The surface this nanobody covered was a largely hydrophobic patch, with polar residues along its rim, on a carrier domain-containing protein from Aurantimonas. All structures and binding effects described here were estimated by computation and have not been tested experimentally.

Target sequence: MTTMTDSDSESRVAAIVADILGVDPGAITPATRADEVASWDSFALVRIVFALEAEFGVRLTMAEIEAIDGVPALLRAVGIDRLRDAKGR

Starting nanobody: QVQLAESGGGLVQPGGSLRLSCSASGGDSILPEMGWYRQAPGKQRELVASISLFVKGETNYADSVKGRFTISRDNVEKRVYLEMNNLKPEDTAVYYCNARALGSEYWGQGTQVTVSS

Here is the predicted structure of the unmutated complex.
């Protein structure tokens, strides 16, 4: 039952990223790299992190934030450890 | 409330080197950009170098320091460094650490760099 949230999580992350970066919703995919999008700078990254923390009810560490080089890293940061924490509460 | 503290300034001969350090403390702000500005007597404060948090490692340098100065940062420790090589009398100034967060900007107290024979 838990794997259905992965596809839903991917859509929610992509939508938030596209909105913050000011690009068309379809321009952001689960594989999008930060260096592929000109508007993805450090300020945008921080806005994305805050938005994802609010959306998924999580708090990212600096080590996790430093590792963000695109959507795959965002998905890992909000999915694996945070979903486990939510279940273990 | 981020607080910035500079160190490493001093007196050095032309052609010499200095390494400036700035530490950020307080608050839980993420700092997307940190950098160094300088102000010489009678002049406006100017950007020397900046470095982004982001993985691309984007750096910006004033034309007058390119090739001589190198900025770097340690995001876990919230530190930024400026390696200054081949210093010239024109580099004499108070150097200020700067950090920019969402909606806010922070400055250090400044550290004096004097390049003189």
């Amino acid at each position: 039952m838990t794997t259905m949230t992965d596809s839903d999580s991917e859509s929610r992350v992509a939508a938030i990223v596209a909105d913050i970066l000011g690009v068309d919703p379809g321009a952001i995919t689960p594989a999008t790299r930060a260096d592929e999008v000109a508007s993805w700078d450090s300020f945008a990254l921080v806005r994305i992190v805050f938005a994802l923390e609010a959306e998924f009810g999580v708090r990212l560490t600096m080590a996790e934030i430093e590792a963000i080089d695109g959507v795959p890293a965002l998905l890992r940061a909000v999915g694996i450890d945070r979903l486990r924490d939510a279940k273990g509460r | 409330q981020v607080q910035l503290a500079e160190s490493g300034g001093g007196l050095v001969q032309p052609g010499g080197s200095l390494r400036l350090s700035c530490s950020a403390s307080g608050g839980d702000s993420i700092l997307p950009e940190m950098g160094w500005y300088r102000q010489a007597p009678g002049k406006q404060r100017e950007l020397v170098a900046s470095i982004s948090l982001f993985v691309k490692g984007e750096t910006n340098y004033a034309d007058s320091v390119k090739g001589r100065f190198t900025i770097s940062r340690d995001n876990v420790e919230k530190r930024v460094y400026l390696e200054m090589n081949n210093l010239k009398p024109e580099d004499t100034a108070v150097y200020y650490c700067n950090a920019r967060a969402l909606g806010s900007e922070y400055w250090g107290q400044g550290t004096q760099v004097t390049v003189s024979s």

Numbering runs sequentially along each chain rather than by an antibody scheme. At the start, the target's F43 was contacted by the binder's P32 and E33 in CDR1 and by R100 and L102 in CDR3. The binder's I30 and L102 both reached the target's helical V46 and F50. In CDR2, F54 lay against the target's A34, W40, S42 and L45, while V55 and K56 met the target's D69 and D35, respectively. Framework N75 hydrogen-bonded to the target's E66. Every substitution below was in the binder, made on the running best.

Round 1 tested P32L in CDR1, and the target was predicted to find this variant a far looser partner. Proline had sat against the target's S42, F43 and V46, but with leucine no reliable binding geometry emerged. The longer side chain may have lacked room there, or the loop may have suffered from losing proline's rigidity. The starting design remained the running best.

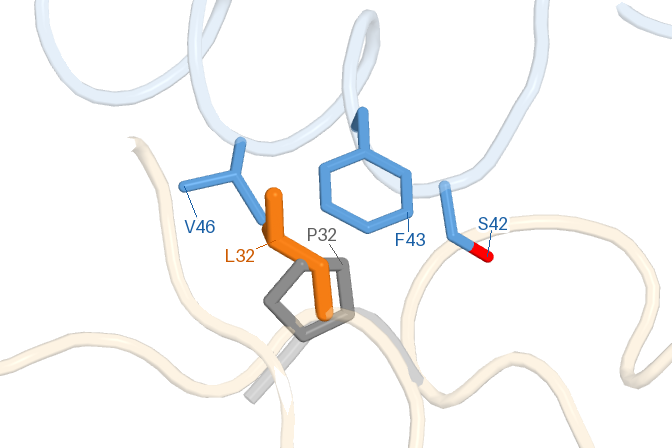
P32L laid onto the earlier design's pose beside target S42, F43 and V46, with the old side chain gray, the new one orange and target residues blue. Throughout, dashed lines are the polar contacts of just the one model drawn; the text goes by what most predictions agree on, which may be fewer bonds.

In round 2, the L102F form was predicted to perform far worse than the running best. This CDR3 leucine had nestled among the target's F43, V46, R47 and F50, and the variant could not be placed with confidence. Although aromatic neighbors can suit phenylalanine, its broad, rigid ring probably fitted this spot poorly. Leucine stayed.

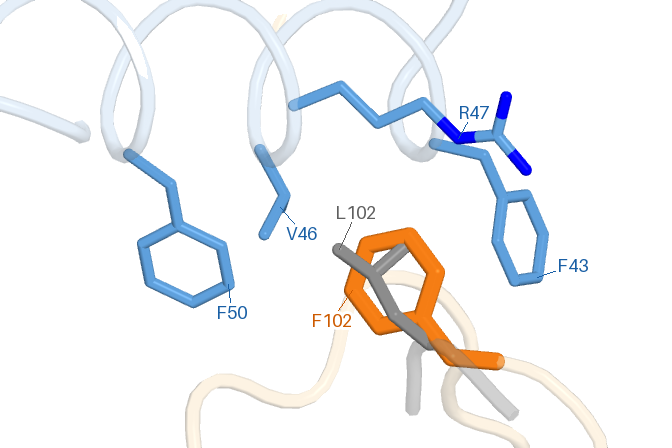
L102F with target F43, V46, R47 and F50.

Round 3 combined I30F/E33P/R100Y, and the predicted affinity trailed that of the running best by a wide margin. I30 had touched the target's V46, F50 and I65, while E33 and R100 both rested on its F43. The variant had no dependable pose. Added bulk, two lost charges and a new backbone constraint arrived together, so none could be singled out, and all were dropped.

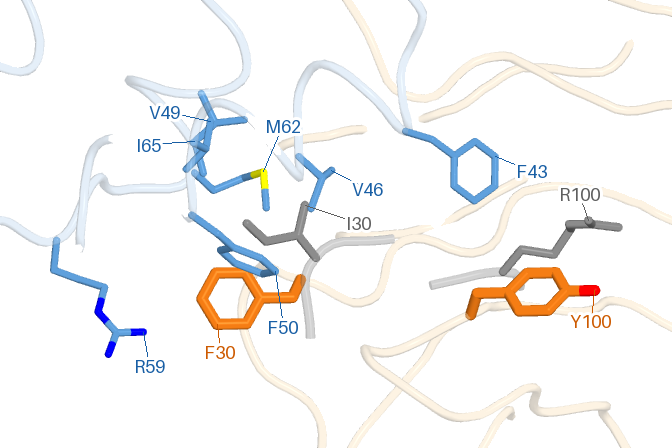
I30F and R100Y laid onto the earlier design's pose, with target F43, V46, V49, F50, R59, M62 and I65.

E33D, in round 4, was predicted to be unfavorable for binding. Aspartate kept the negative charge and still lay against the target's F43, so the contacts did not explain the loss. Possibly the shorter side chain offered less nonpolar surface to the ring. Glutamate was retained.

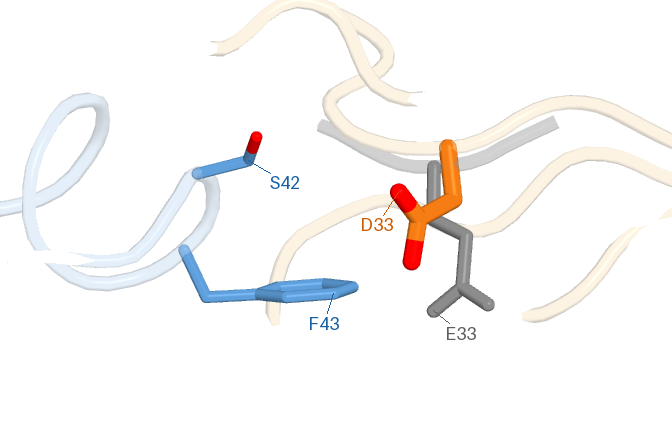
E33D with target S42 and F43.

Round 5 introduced P32H/F54L/R100V, which was predicted to make binding much weaker. P32 and R100 had both contacted the target's F43, and F54 had covered its A34, W40, S42 and L45 while hydrogen-bonding to S42 through the backbone. No trustworthy complex was obtained. Histidine at 32 might have repeated the difficulty of round 1, but the smaller side chains at 54 and 100 could also have contributed. The set was discarded.

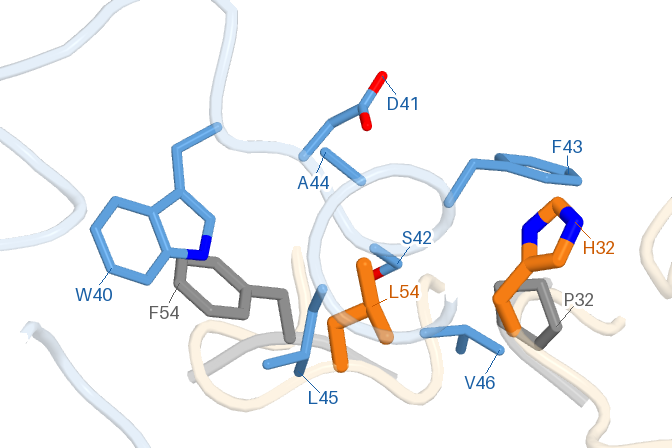
F54L and P32H laid onto the earlier design's pose, with target W40, D41, S42, F43, A44, L45 and V46.

In round 6, the predicted effect of I30V/F54Y/L102Y on binding was strongly negative. The set shortened the residue facing the target's V46, F50 and I65, added a hydroxyl near its W40 and L45, and put a ring at binder position 102. The pose was too uncertain to read new contacts. Round 2 made Y102 a suspect without clearing the other changes, and none was kept.

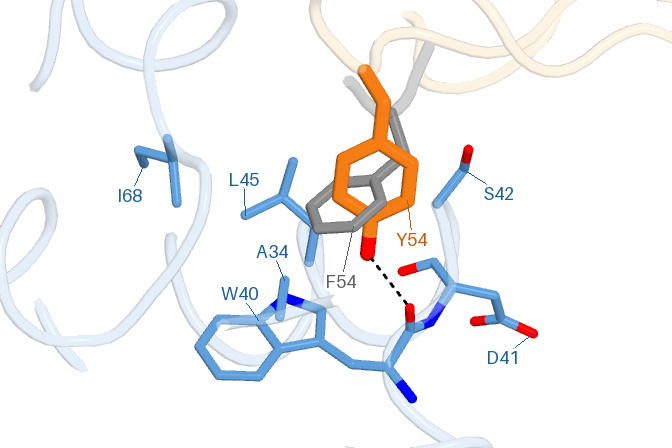
F54Y with target A34, W40, D41, S42, L45 and I68.

Round 7 engineered P32I into the binder, and the target was expected to find it a much looser partner. As with leucine, proline's contacts with the target's S42, F43 and V46 gave way to an unresolved pose. Both isomers had now fared badly on their own, suggesting that this position had little space for a large hydrophobic side chain. The running best did not change.

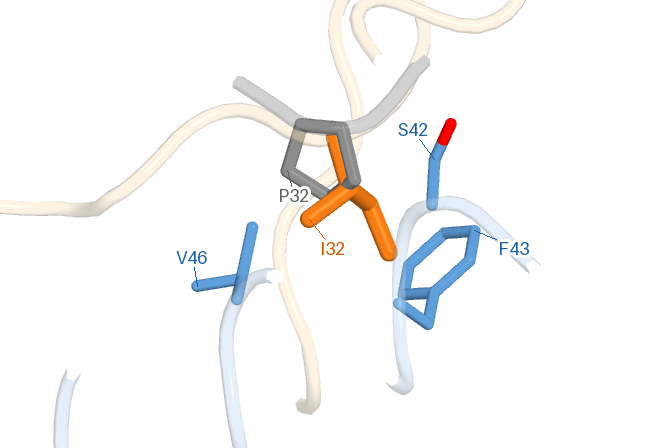
P32I laid onto the earlier design's pose, with target S42, F43 and V46.

In round 8, the I30V/L53I/L102F form performed far worse than the running best in the prediction. I30 and L102 had shared the target's V46 and F50, whereas L53 in CDR2 had only grazed the surface. The variant found no convincing placement. Since L102F alone had been enough for such a result, little could be learned about its companions, and the set was dropped.

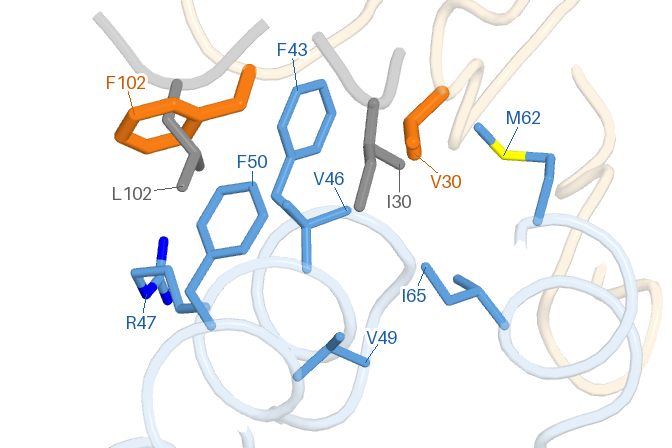
I30V and L102F with target F43, V46, R47, V49, F50, M62 and I65.

Round 9 made S52G in CDR2, and the predicted affinity exceeded that of the running best. Serine and glycine alike only brushed the target's S42, but nearby contacts changed. The binder's L53 now leaned on the target's L45, and its E58 hydrogen-bonded to both the side chain and backbone of the target's S42. Removing the serine side chain probably gave the loop room or freedom to settle. This variant became the running best.

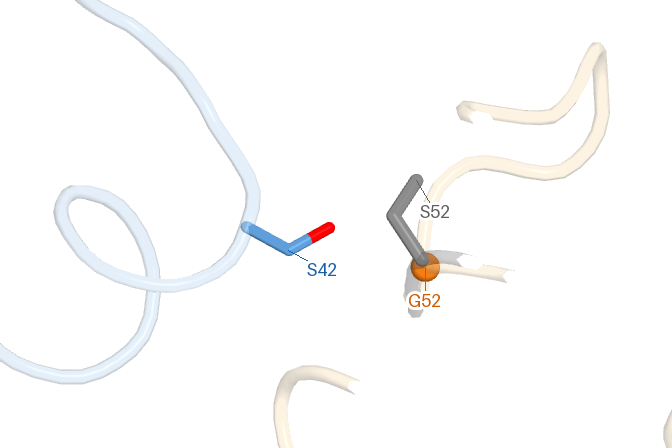
S52G with target S42.

P32A/G52A/E58K, in round 10, was predicted to be favorable for binding, and the pose shifted. A32 kept contact with the target's S42 and F43, left V46, and made a backbone hydrogen bond to S42, plausibly helped by the amide hydrogen that proline lacks. A52 still only skimmed S42. K58 had no lasting contact, so E58's hydrogen bonds disappeared, but so did its like-charge approach to the target's D41.

The binder's L53 lost its contact with the target's L45 and a backbone hydrogen bond to S42. Meanwhile F54 left the target's A34 and gained V46, M62 and I65, a nonpolar setting well suited to a phenyl ring. No single substitution could be credited, and all three were carried forward.

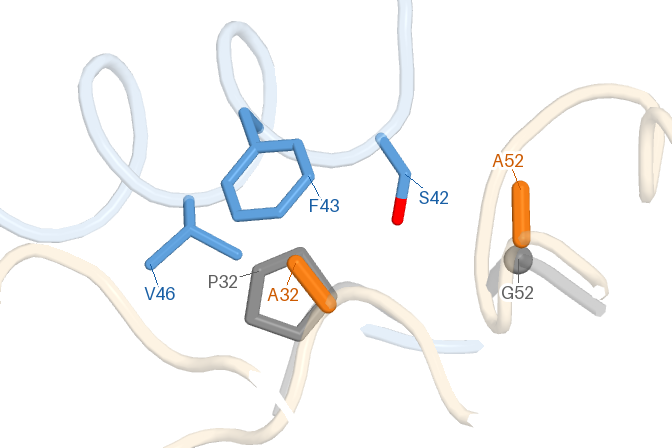
P32A and G52A with target S42, F43 and V46.

Round 11 tried I30L/L53H/A101L, which made modeled binding much weaker. L30 kept the target's V46, F50 and M62 and added I65. H53 exchanged a glancing contact with the target's S42 for a hydrogen bond to E66, and L101, like alanine, scarcely met F43. The binder's K56 lost contact with the target's D35. These mostly added contacts did not account for so large a drop, and the set was rejected.

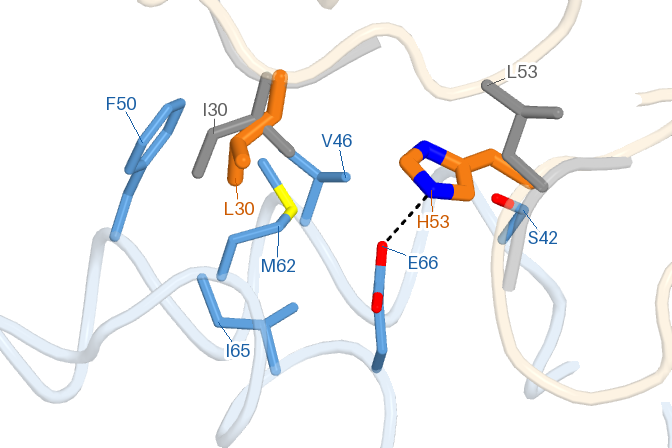
I30L and L53H with target S42, V46, F50, M62, I65 and E66.

In round 12, the predicted effect of L102I on binding was roughly neutral. Isoleucine held the target's F43, V46 and R47 but no longer reached F50. An aliphatic side chain of leucine's size thus seemed sufficient, even with different branching and without that contact. The running best kept leucine.

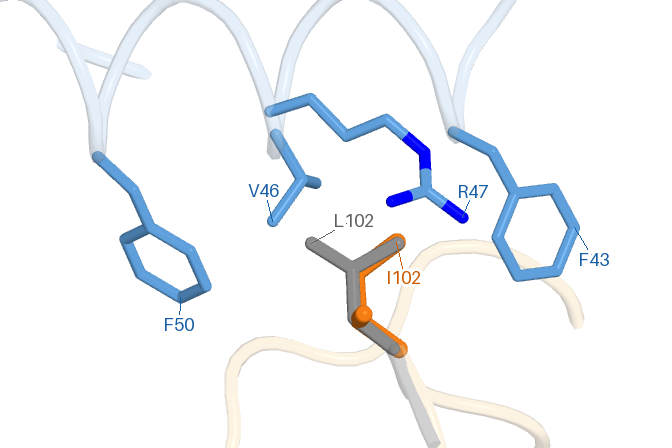
L102I with target F43, V46, R47 and F50.

With F54H/A101N engineered in for round 13, the target was predicted to find the binder a far looser partner. H54 kept L45 and the backbone hydrogen bond to S42 on the target and gained a bond to the I68 backbone, but gave up phenylalanine's packing against S42, V46, M62, I65 and E66. N101 remained marginal to F43. The binder's L53 regained its backbone bond to S42, while V55 lost L45. The loss of nonpolar packing at 54 was a plausible cause, though it was not isolated from A101N. Neither was kept.

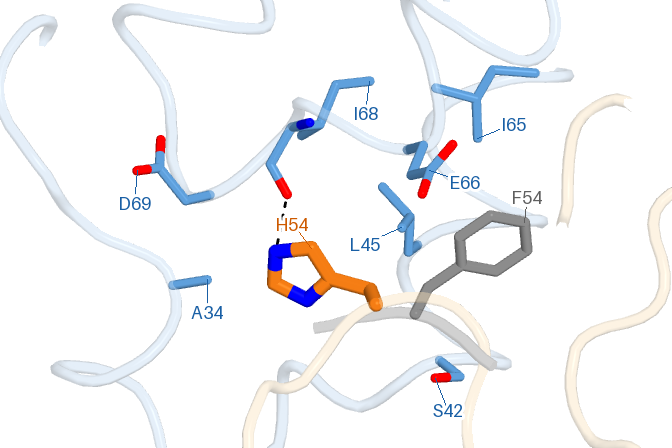
F54H with target A34, S42, L45, I65, E66, I68 and D69.

In round 14, the G57R/K58E form was predicted to perform better than the running best. Glycine at this CDR2 position had made no persistent contact, whereas arginine hydrogen-bonded to the backbone of the target's E66. Position 58 returned to glutamate and stayed clear of the target. The binder's V55 gained the target's W40, and K56 traded D35 for hydrogen bonds to the backbone of V37 and A38. Long basic side chains suit exposed backbone carbonyls, which may explain the gain, although the two substitutions were not separated. This became the running best.

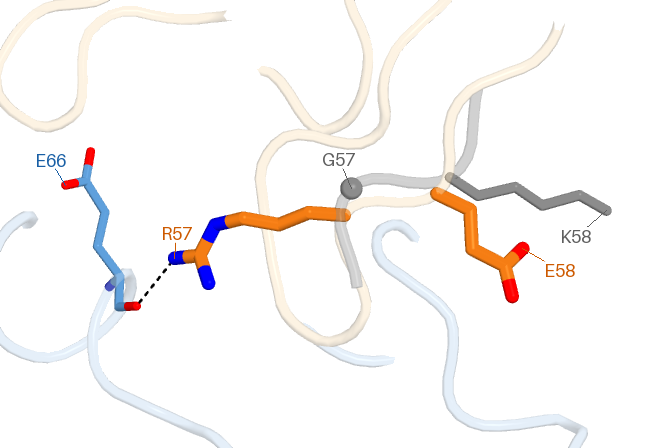
G57R and K58E with target E66.

Round 15 tested I30P/K56H/R57Q, and the computed affinity fell far short of the running best's. P30 kept the target's V46 and F50 but lost M62. H56 rested on the target's D35 in place of lysine's bonds to the V37, A38 and W40 backbone, and Q57 lost arginine's hold on E66. Shorter, largely uncharged residues apparently could not sustain these bonds, though proline in CDR1 may have shared the blame. The set was discarded.

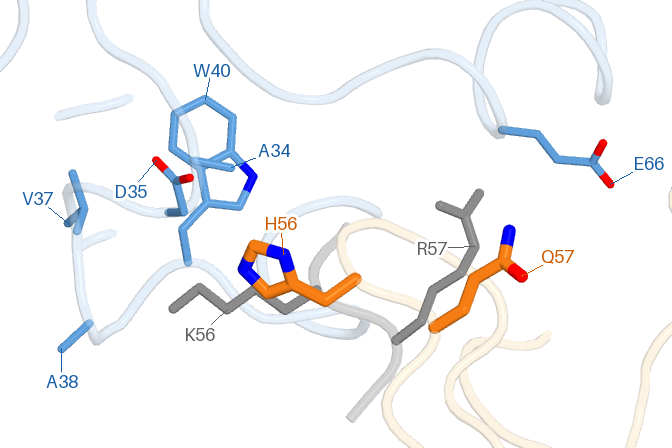
K56H and R57Q with target A34, D35, V37, A38, W40 and E66.

A32F/V55Y/L102W, in round 16, was predicted to be highly unfavorable for binding. F32 reached the target's V46 but lost the backbone bond to S42. Y55 extended valine's W40 and L45 contacts to A34 and D41 and hydrogen-bonded to W40 and the I68 backbone, while W102 lost V46. Elsewhere, the binder's I30 swapped the target's F50 for I65, E33 left F43, and F54 left V46. The larger rings seemed to disturb the central packing, in line with earlier rounds at 32 and 102, so Y55 could not be judged separately. None was retained.

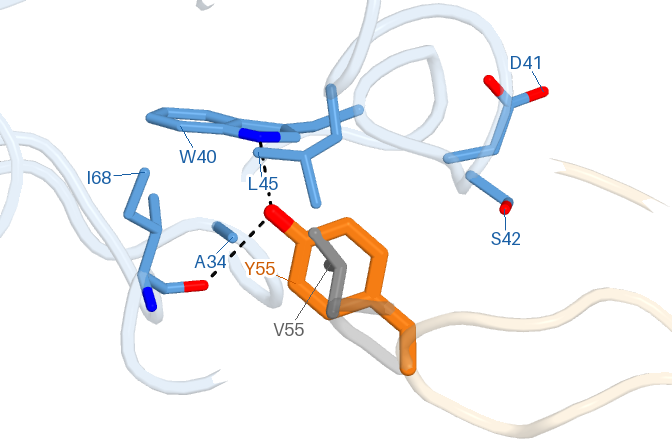
V55Y with target A34, W40, D41, S42, L45 and I68.

Round 17 introduced A101K in CDR3, which was predicted to make binding weaker. Lysine, like alanine, hardly touched the target's F43, leaving no explanation in the contacts. Every larger residue tried here belonged to a poorer design, hinting at a size constraint within the loop, but only lysine was tested alone. Alanine stayed.

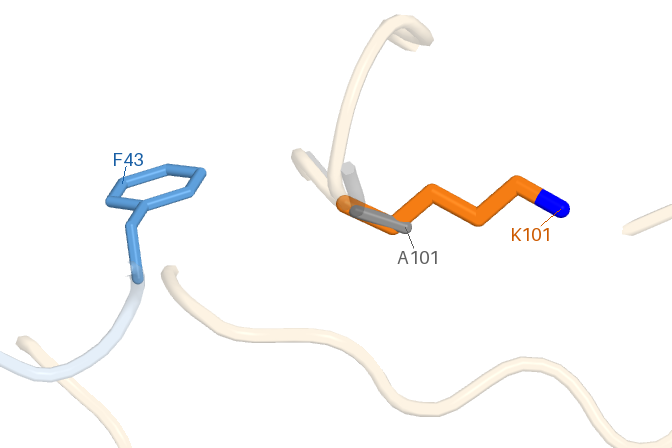
A101K with target F43.

The best design overall was that of round 14, which differed from the start by P32A/S52A/G57R. It was predicted to bind far better than the starting nanobody, and its modeled interface was confident.

Final nanobody: QVQLAESGGGLVQPGGSLRLSCSASGGDSILAEMGWYRQAPGKQRELVASIALFVKRETNYADSVKGRFTISRDNVEKRVYLEMNNLKPEDTAVYYCNARALGSEYWGQGTQVTVSS

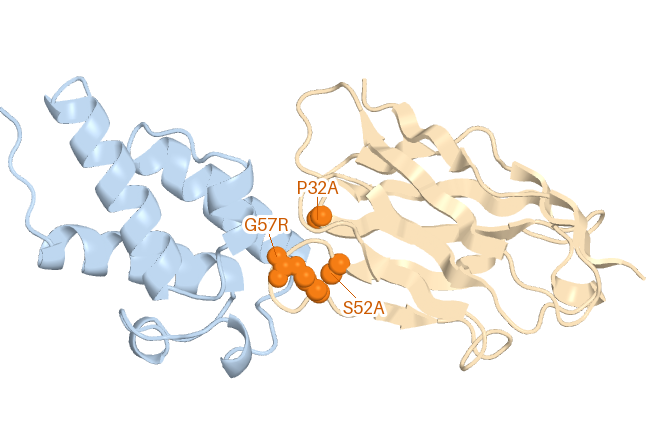
The whole final complex, with the target pale blue, the binder pale orange and side chains that differ from the start as orange spheres.

The predictions favored close nonpolar packing on the target's helices. The binder's F54 supplied a hydrophobic ring across the target's L45, V46, M62 and I65, with aliphatic I30 on V46, F50 and M62 and V55 on W40 and L45. Around the target's F43, the preferred arrangement was a small residue at binder position 32, glutamate rather than aspartate at 33, the original R100, and leucine or isoleucine at 102.

Polar contacts completed the favored interface. The backbones of the binder's A32 and F54 bonded to the target's S42, and long basic residues reached the rim: K56 to the V37, A38 and W40 backbone, R57 to the E66 backbone, and framework R73 to E66 through a salt bridge. Glycine or alanine at binder position 52 accompanied predicted gains despite minimal contact.

The predictions argued against bulky residues at binder position 32, aromatics at 102 and lysine at 101. Less firmly, because these changes came only in combination, they discouraged replacing I30, F54, K56 or R57, and new hydrogen bonds did not rescue designs that had lost their central packing.